# Designing a minibinder against a Spirosoma transposase protein

The target was the transposase IS110-like N-terminal domain-containing protein from Spirosoma.

Target sequence: MDIRHCIGIDVSKNTLDWAVYANKGIVWQTQSENSPTAIRAVIKQLQALPDFDRSNCVVCMEHTGLYNAHALEVFFQAQLPIWLEASLHIKQAGGLQRGKSDSIDAQRIAEYAYRFQDRTRLWKPARPVMKKLWDRPCG

Starting binder sequence: DDFDDDMSAEENTESALTLLDIIAMFSGEIVARFGRRLRRRGRLSREDLEELLDQVEAAMDTLEHARMKLRRAREQ

All structures and outcomes described here were predicted by computation, and none was measured in an experiment.

## The first helix and the target's loops

The first mutant combined D21K, I23K and I30Q, and was predicted to be very harmful relative to the starting design. In the binder's first helix, D21 had hydrogen-bonded to the backbone of target A126 and R127, while I30 rested on target L66 and I23 grazed it. A lysine might have been repelled by R127, but the mutant could not be placed reliably on the target, so the cause stayed open. The start remained the working design.

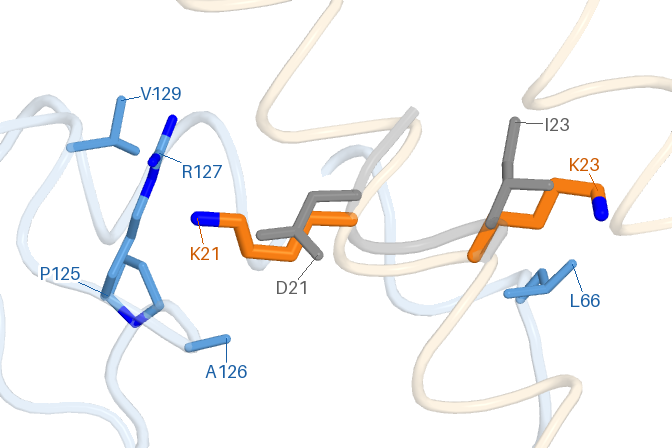
D21K and I23K are shown near target L66, A126 and R127, with old side chains in gray, new ones in orange and target residues in blue. Each close-up shows one of several predicted models, with close polar atoms joined by dashes; a bond that most other predictions lack is treated as absent in the text.

F26Y with A59R was also expected to hurt badly. Binder F26 had lain against target H63, G65, L66 and L72; tyrosine kept L66 and L72 but traded the others for A69. On the binder's second helix, R59 formed a salt bridge with target E73, where alanine had only brushed L66. The binder shifted, and its D21 lost hold of target A126, suggesting that the larger side chains did not fit the original arrangement.

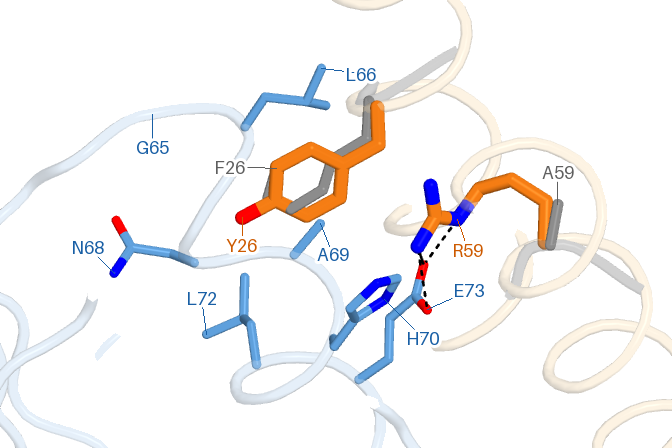
F26Y and A59R appear near target L66, A69, L72 and E73, with the old binder overlaid on the new pose.

Together, E10L, I22L and E57K were predicted to do great harm. Binder E10 had no lasting contact, I22 had nestled among target A69, L72, E73 and W123, and E57 had paired with target K13. No dependable complex emerged. Leucine's different branching or a positive charge facing K13 could each have been responsible.

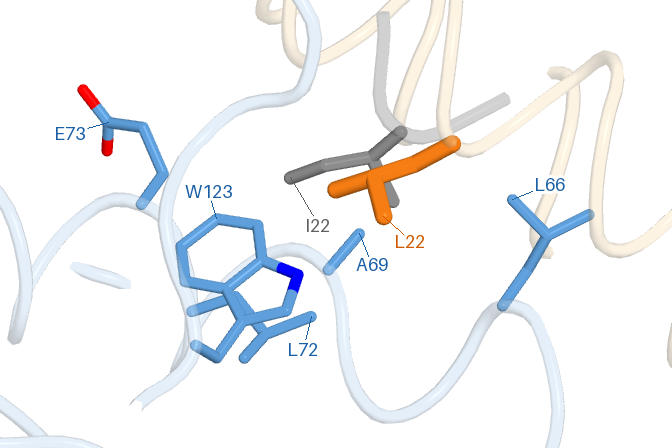
I22L is shown among target A69, L72, E73 and W123.

The mutant carrying E14T, I22V and A58Q was expected to hurt. Binder position 14 exchanged its salt bridge and backbone hydrogen bond with target R127 for contact with L133, and the shorter V22 no longer reached target E73. Binder Q58 kept alanine's contacts with target L66 and Y67 and added a hydrogen bond to H70, which evidently did not offset the costs.

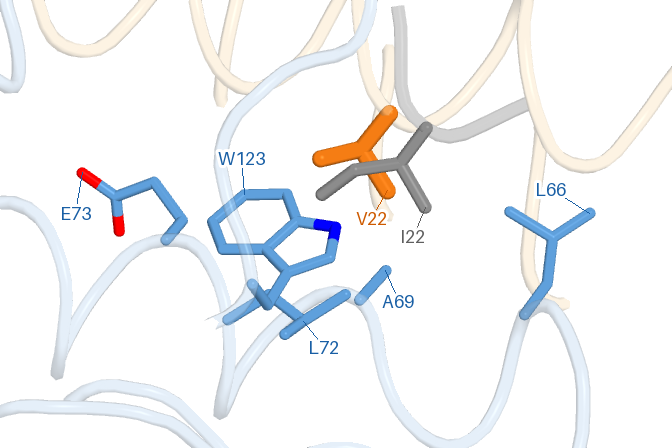
I22V is drawn beside target A69, L72, E73 and W123.

## The target helix around A69 and H70

A59L and D61N were predicted to be severely harmful, and left the binder without a trustworthy placement. Binder A59 had sat at the edge of target L66, and D61 had hydrogen-bonded to target H70. Leucine may have crowded the interface, or neutral asparagine may have been a poorer partner for the histidine.

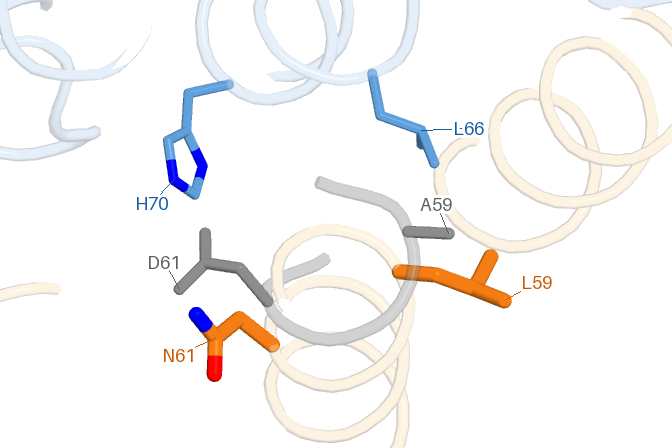
A59L and D61N are shown with target L66 and H70.

F3H with I22V was predicted to be harmless, but offered no advantage and was not kept. In the binder's opening loop, position 3 moved from target T37 to a hydrogen bond with R40. Binder V22 again retained target A69, L72 and W123. Valine thus seemed tolerable, which pointed toward E14T or A58Q as the earlier liability.

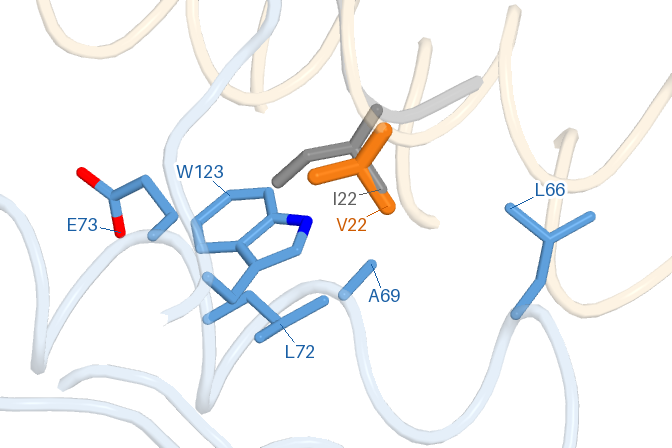
I22V appears against target L66, A69, L72 and W123.

Pairing I22T with F26M was expected to hurt greatly. Binder I22 and F26 had together covered a largely nonpolar target patch including L66, A69, L72 and W123. The mutant gave no reliable bound structure, but a polar hydroxyl and a flexible chain in place of a rigid ring could both have spoiled that packing.

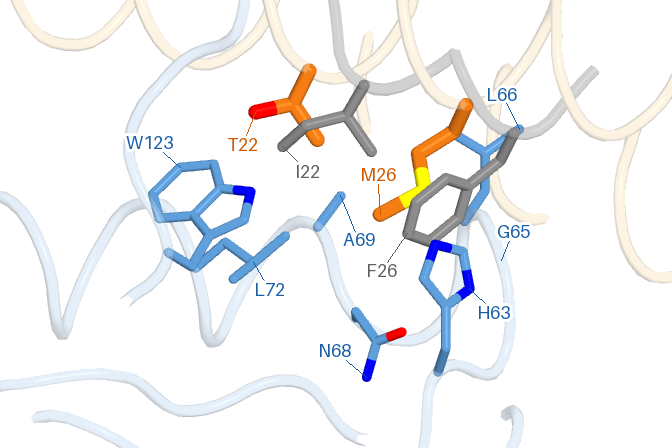
I22T and F26M are drawn near target H63, L66, L72 and W123.

E14I and Q55V were predicted to be harmful. Binder position 14 left target R127 for W134. Binder Q55 had hydrogen-bonded to the backbone of target T64 and L66, whereas valine, whose side chain cannot form such bonds, only skimmed L66. Either loss of polar contact might have mattered.

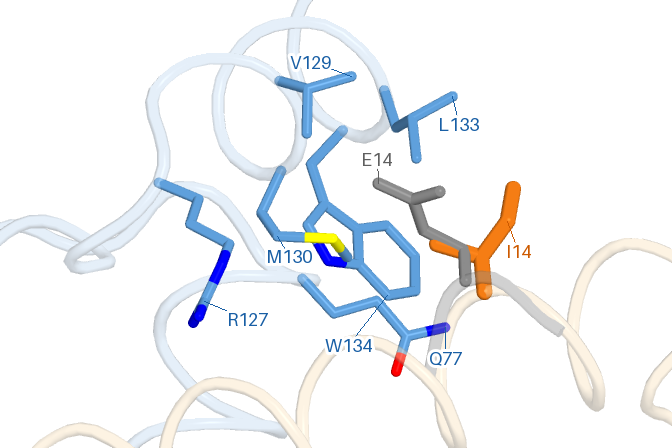
E14I is shown near target R127, M130 and W134.

A32G with T62A was expected to help, and this mutant became the working design. Binder position 32 had no stable target contact before or after. Binder T62 had pressed on target A69, while alanine only lightly met A69 and H70. A smaller residue may have let the helices settle more comfortably, although neither edit was tested alone. Binder L17 gained contact with target V129, and the improvement came despite the loss of binder E14's salt bridge to target R127.

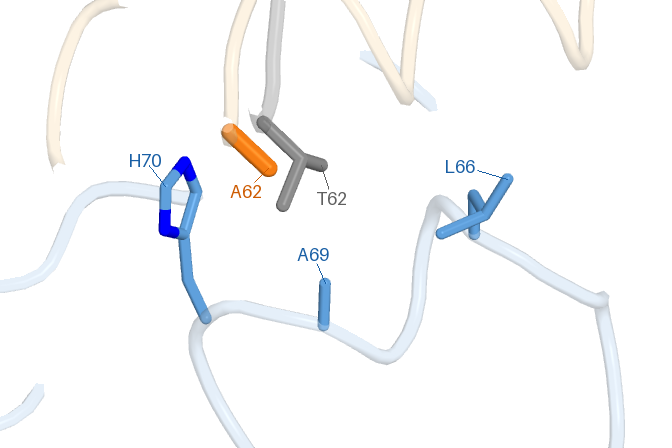
T62A is drawn opposite target L66, A69 and H70.

## The surface around target L66 and Y67

D1M, I30V and A59G were predicted to be helpful, and all were carried forward. Binder position 1 still had no lasting contact, V30 kept isoleucine's contact with target L66, and G59 grazed L66 as alanine had. The gains lay elsewhere: binder F26 reached target L84, D54 met target K13, and Q55 met target Y67. Trimming side chains around L66 perhaps allowed a closer fit, though the edited residues' own contacts did not explain the result.

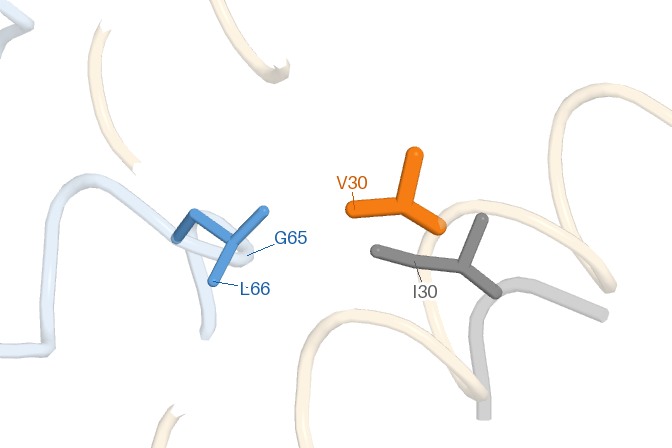
I30V is shown beside target G65 and L66.

Against this new working design, F26L with Q55V was expected to hurt. Binder L26 gave up the ring's contacts with target H63 and L84 but added N68 and A69, so it stayed well surrounded. Binder V55 lay against target L66 and Y67 without glutamine's hydrogen bonds to the backbone. Those missing bonds were a plausible cause, since Q55V had now appeared in two unfavorable mutants.

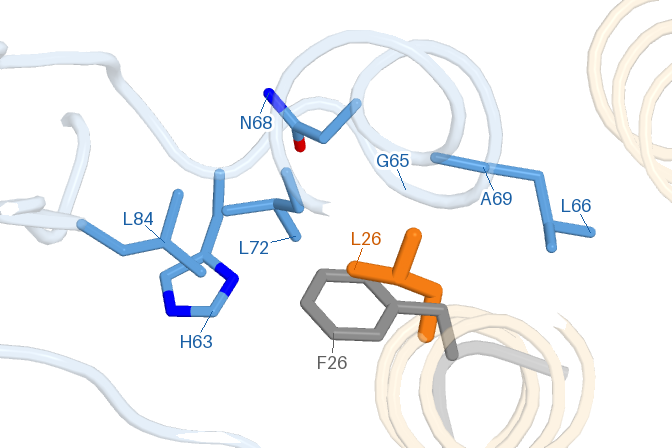
F26L appears among target H63, L66, N68, A69, L72 and L84.

The combination of E14I and L19F was predicted to be harmful. Binder E14 had by now been resting on target K131, whereas isoleucine made only glancing contact with Q77 and M130. Binder position 19 stayed on target E73 but moved from A69 to H70, and binder H65 lost its own contact with H70. The ring may have intruded there; binder E29 also lost its hydrogen bond to target H63.

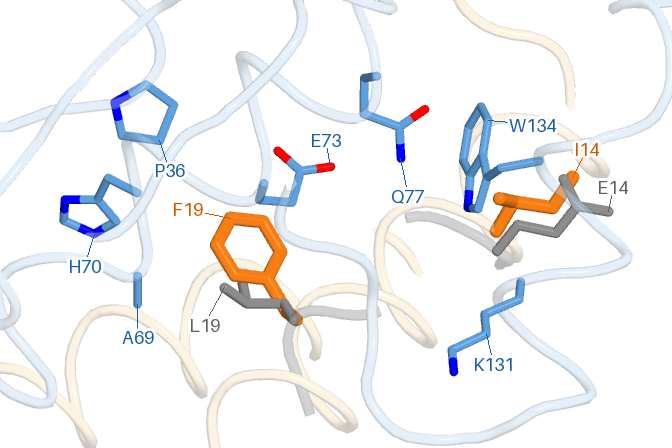
E14I and L19F are shown with target A69, H70, E73, Q77 and K131.

L19F, E51Y and D54E together were expected to hurt substantially. Binder F19 again met target H70, and Y51 remained peripheral, as glutamate had been. Binder E54 kept target Y67 but lost aspartate's salt bridge to K13, suggesting that length mattered as well as charge. Binder Q55 also lost its bond to the backbone of target T64.

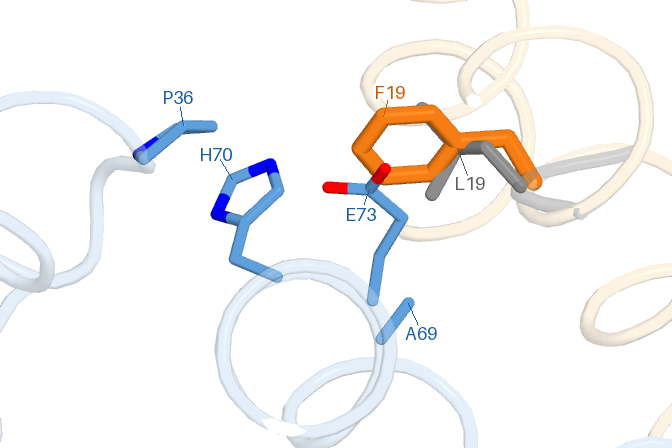
L19F is drawn next to target P36, A69, H70 and E73.

L17I with F26L was predicted to be helpful, and both edits entered the working design. Binder I17 lay against target V129, where leucine had no longer held a steady contact. Binder L26 again exchanged target H63 and L84 for N68 and A69, and M25 gained contact with target W123. Leucine therefore seemed compatible with this nonpolar patch, which strengthened the case against Q55V without showing which edit brought the gain here.

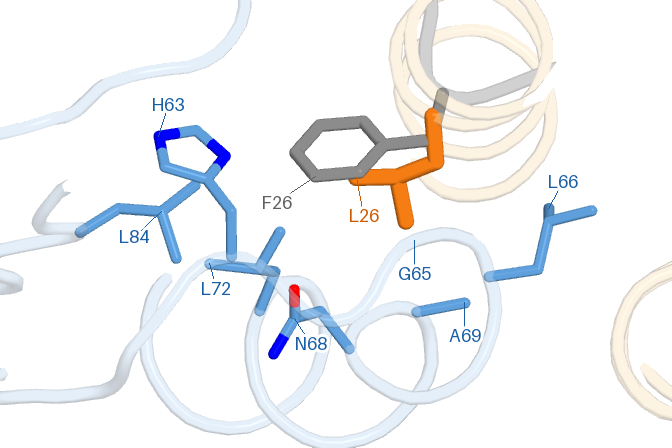
F26L is shown with target G65, L66, N68, A69 and L72.

## The polar contacts at target R127, T64 and K13

I17P and E51M were expected to do serious harm. Binder I17 had touched target V129, while E51 had only brushed target Y67. The mutant had no convincing placement. Proline lacks the backbone hydrogen that a helix uses for bonding, so distortion of the first helix was the likelier explanation.

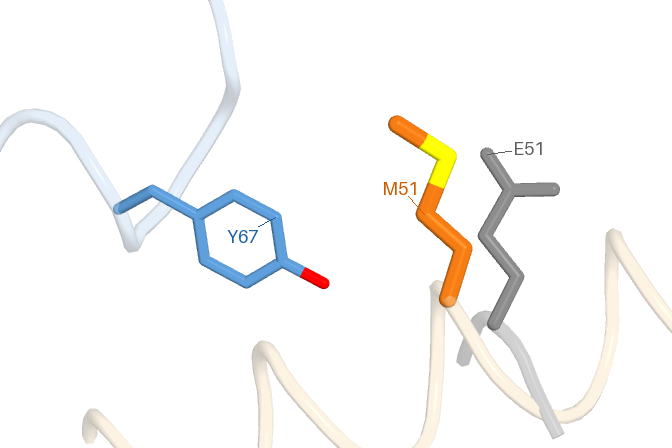
E51M appears near target Y67, with the mutant overlaid on the earlier design's pose.

E10D with Q55Y was predicted to be highly harmful. Binder position 10 made no steady contact with either residue. Binder Y55 covered target G65, L66 and Y67 but lacked glutamine's bonds to the T64 and L66 backbone, and binder D54 lost target Y67. Aromatic packing apparently could not replace a well-placed amide.

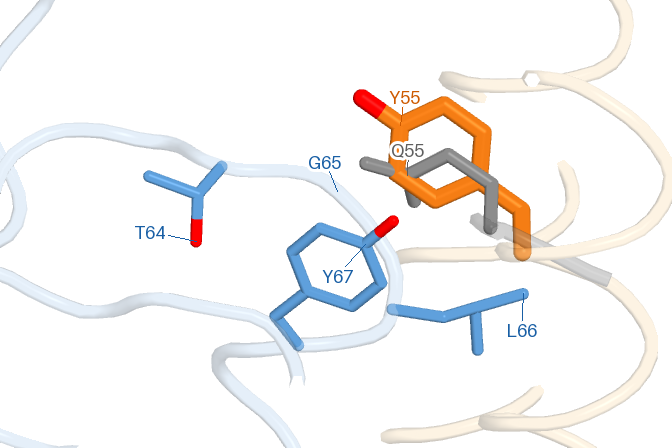
Q55Y is drawn against target T64, G65, L66 and Y67.

E14L and D21L were expected to make no real difference, and the working design was retained. Binder position 14 lost its contacts with target V129 and K131. Binder L21 gave up aspartate's bonds to the backbone of target A126 and R127 and lay on M130 and W134 instead. New hydrophobic contact may have compensated for the lost bonds.

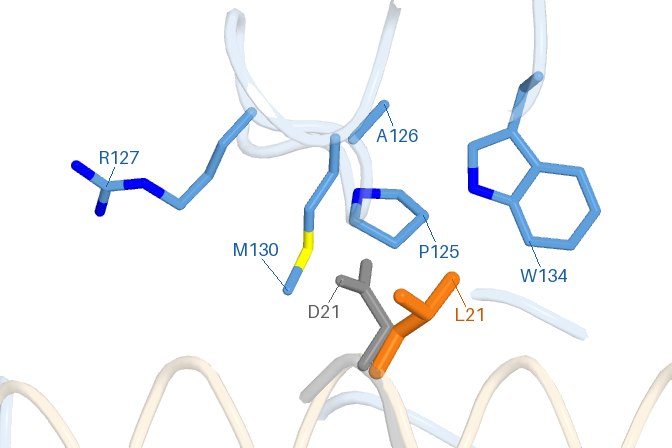
D21L is shown near target A126, R127, M130 and W134.

S8Y with A58W was predicted to hurt a great deal. Binder position 8 stayed out of the interface. Binder A58 had fitted against target L66 and Y67, while tryptophan extended to K13, N34 and H70 as well and bonded to the K13 backbone. Meanwhile binder E57 lost its salt bridge to target K13, D61 its bond to target H70, and D54 its contact with target Y67. The large ring probably displaced more useful interactions than it made.

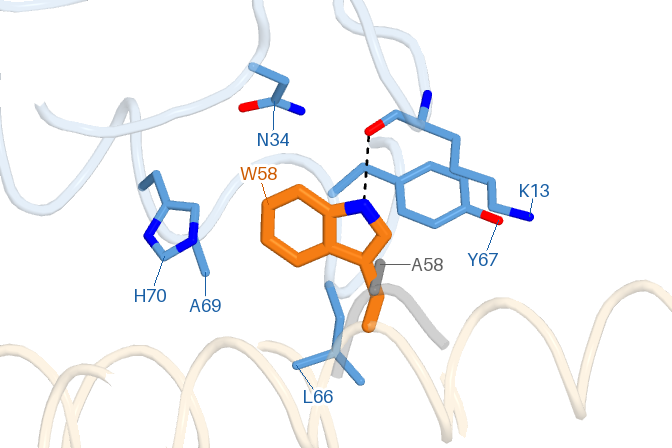
A58W appears among target K13, N34, L66, Y67 and H70.

Q55E and E57D were predicted to be harmful. Binder E55 kept a hydrogen bond to the backbone of target L66 but lost the one to T64, along with packing on G65 and Y67. This fitted the chemistry, since glutamine can donate and accept hydrogen bonds while charged glutamate only accepts them. The shorter binder D57 no longer reached target K13. A new bond from binder R33 to the target T64 backbone apparently did not make up the difference.

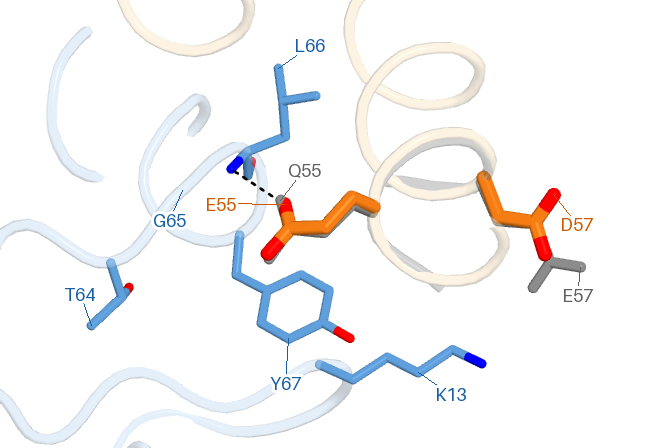
Q55E and E57D are shown with target K13, T64, L66 and Y67.

## The interface as a whole

The best design carried D1M, L17I, F26L, I30V, A32G, A59G and T62A. It was predicted to be far better than the start, and its interface was modelled with confidence.

Final binder sequence: MDFDDDMSAEENTESAITLLDIIAMLSGEVVGRFGRRLRRRGRLSREDLEELLDQVEAGMDALEHARMKLRRAREQ

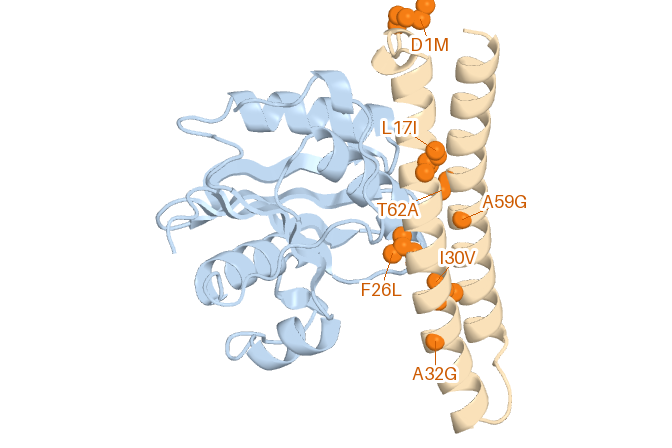
The final complex is shown with the target in pale blue, the binder in pale orange and side chains that differ from the start as orange spheres.

The predictions favored a hydrophobic center of moderately sized side chains. Binder L19, I22, M25, L26 and V30 covered the target surface around L66, A69, L72 and W123, with I17 on target V129. Valine appeared acceptable at binder position 22, and phenylalanine at 26. On the second helix, the favored designs had alanine or glycine at positions 58, 59 and 62.

Around that center, they favored polar side chains of suitable length: binder Q55 for the backbone of target T64 and L66, D54 and E57 for target K13, and D61 for target H70. Binder S15 and E29 bonded to target E73 and H63, respectively, but were never varied. Binder position 21 seemed to accept either aspartate or leucine.

The predictions argued against replacing binder Q55, adding bulk at 19, 58 or 59, placing hydroxyl groups at 22 or 26, reversing the charge at 21 or 57, and putting proline in the first helix. Because every mutant combined edits, these preferences remained inferences, best supported where different mutants agreed, as they did for Q55.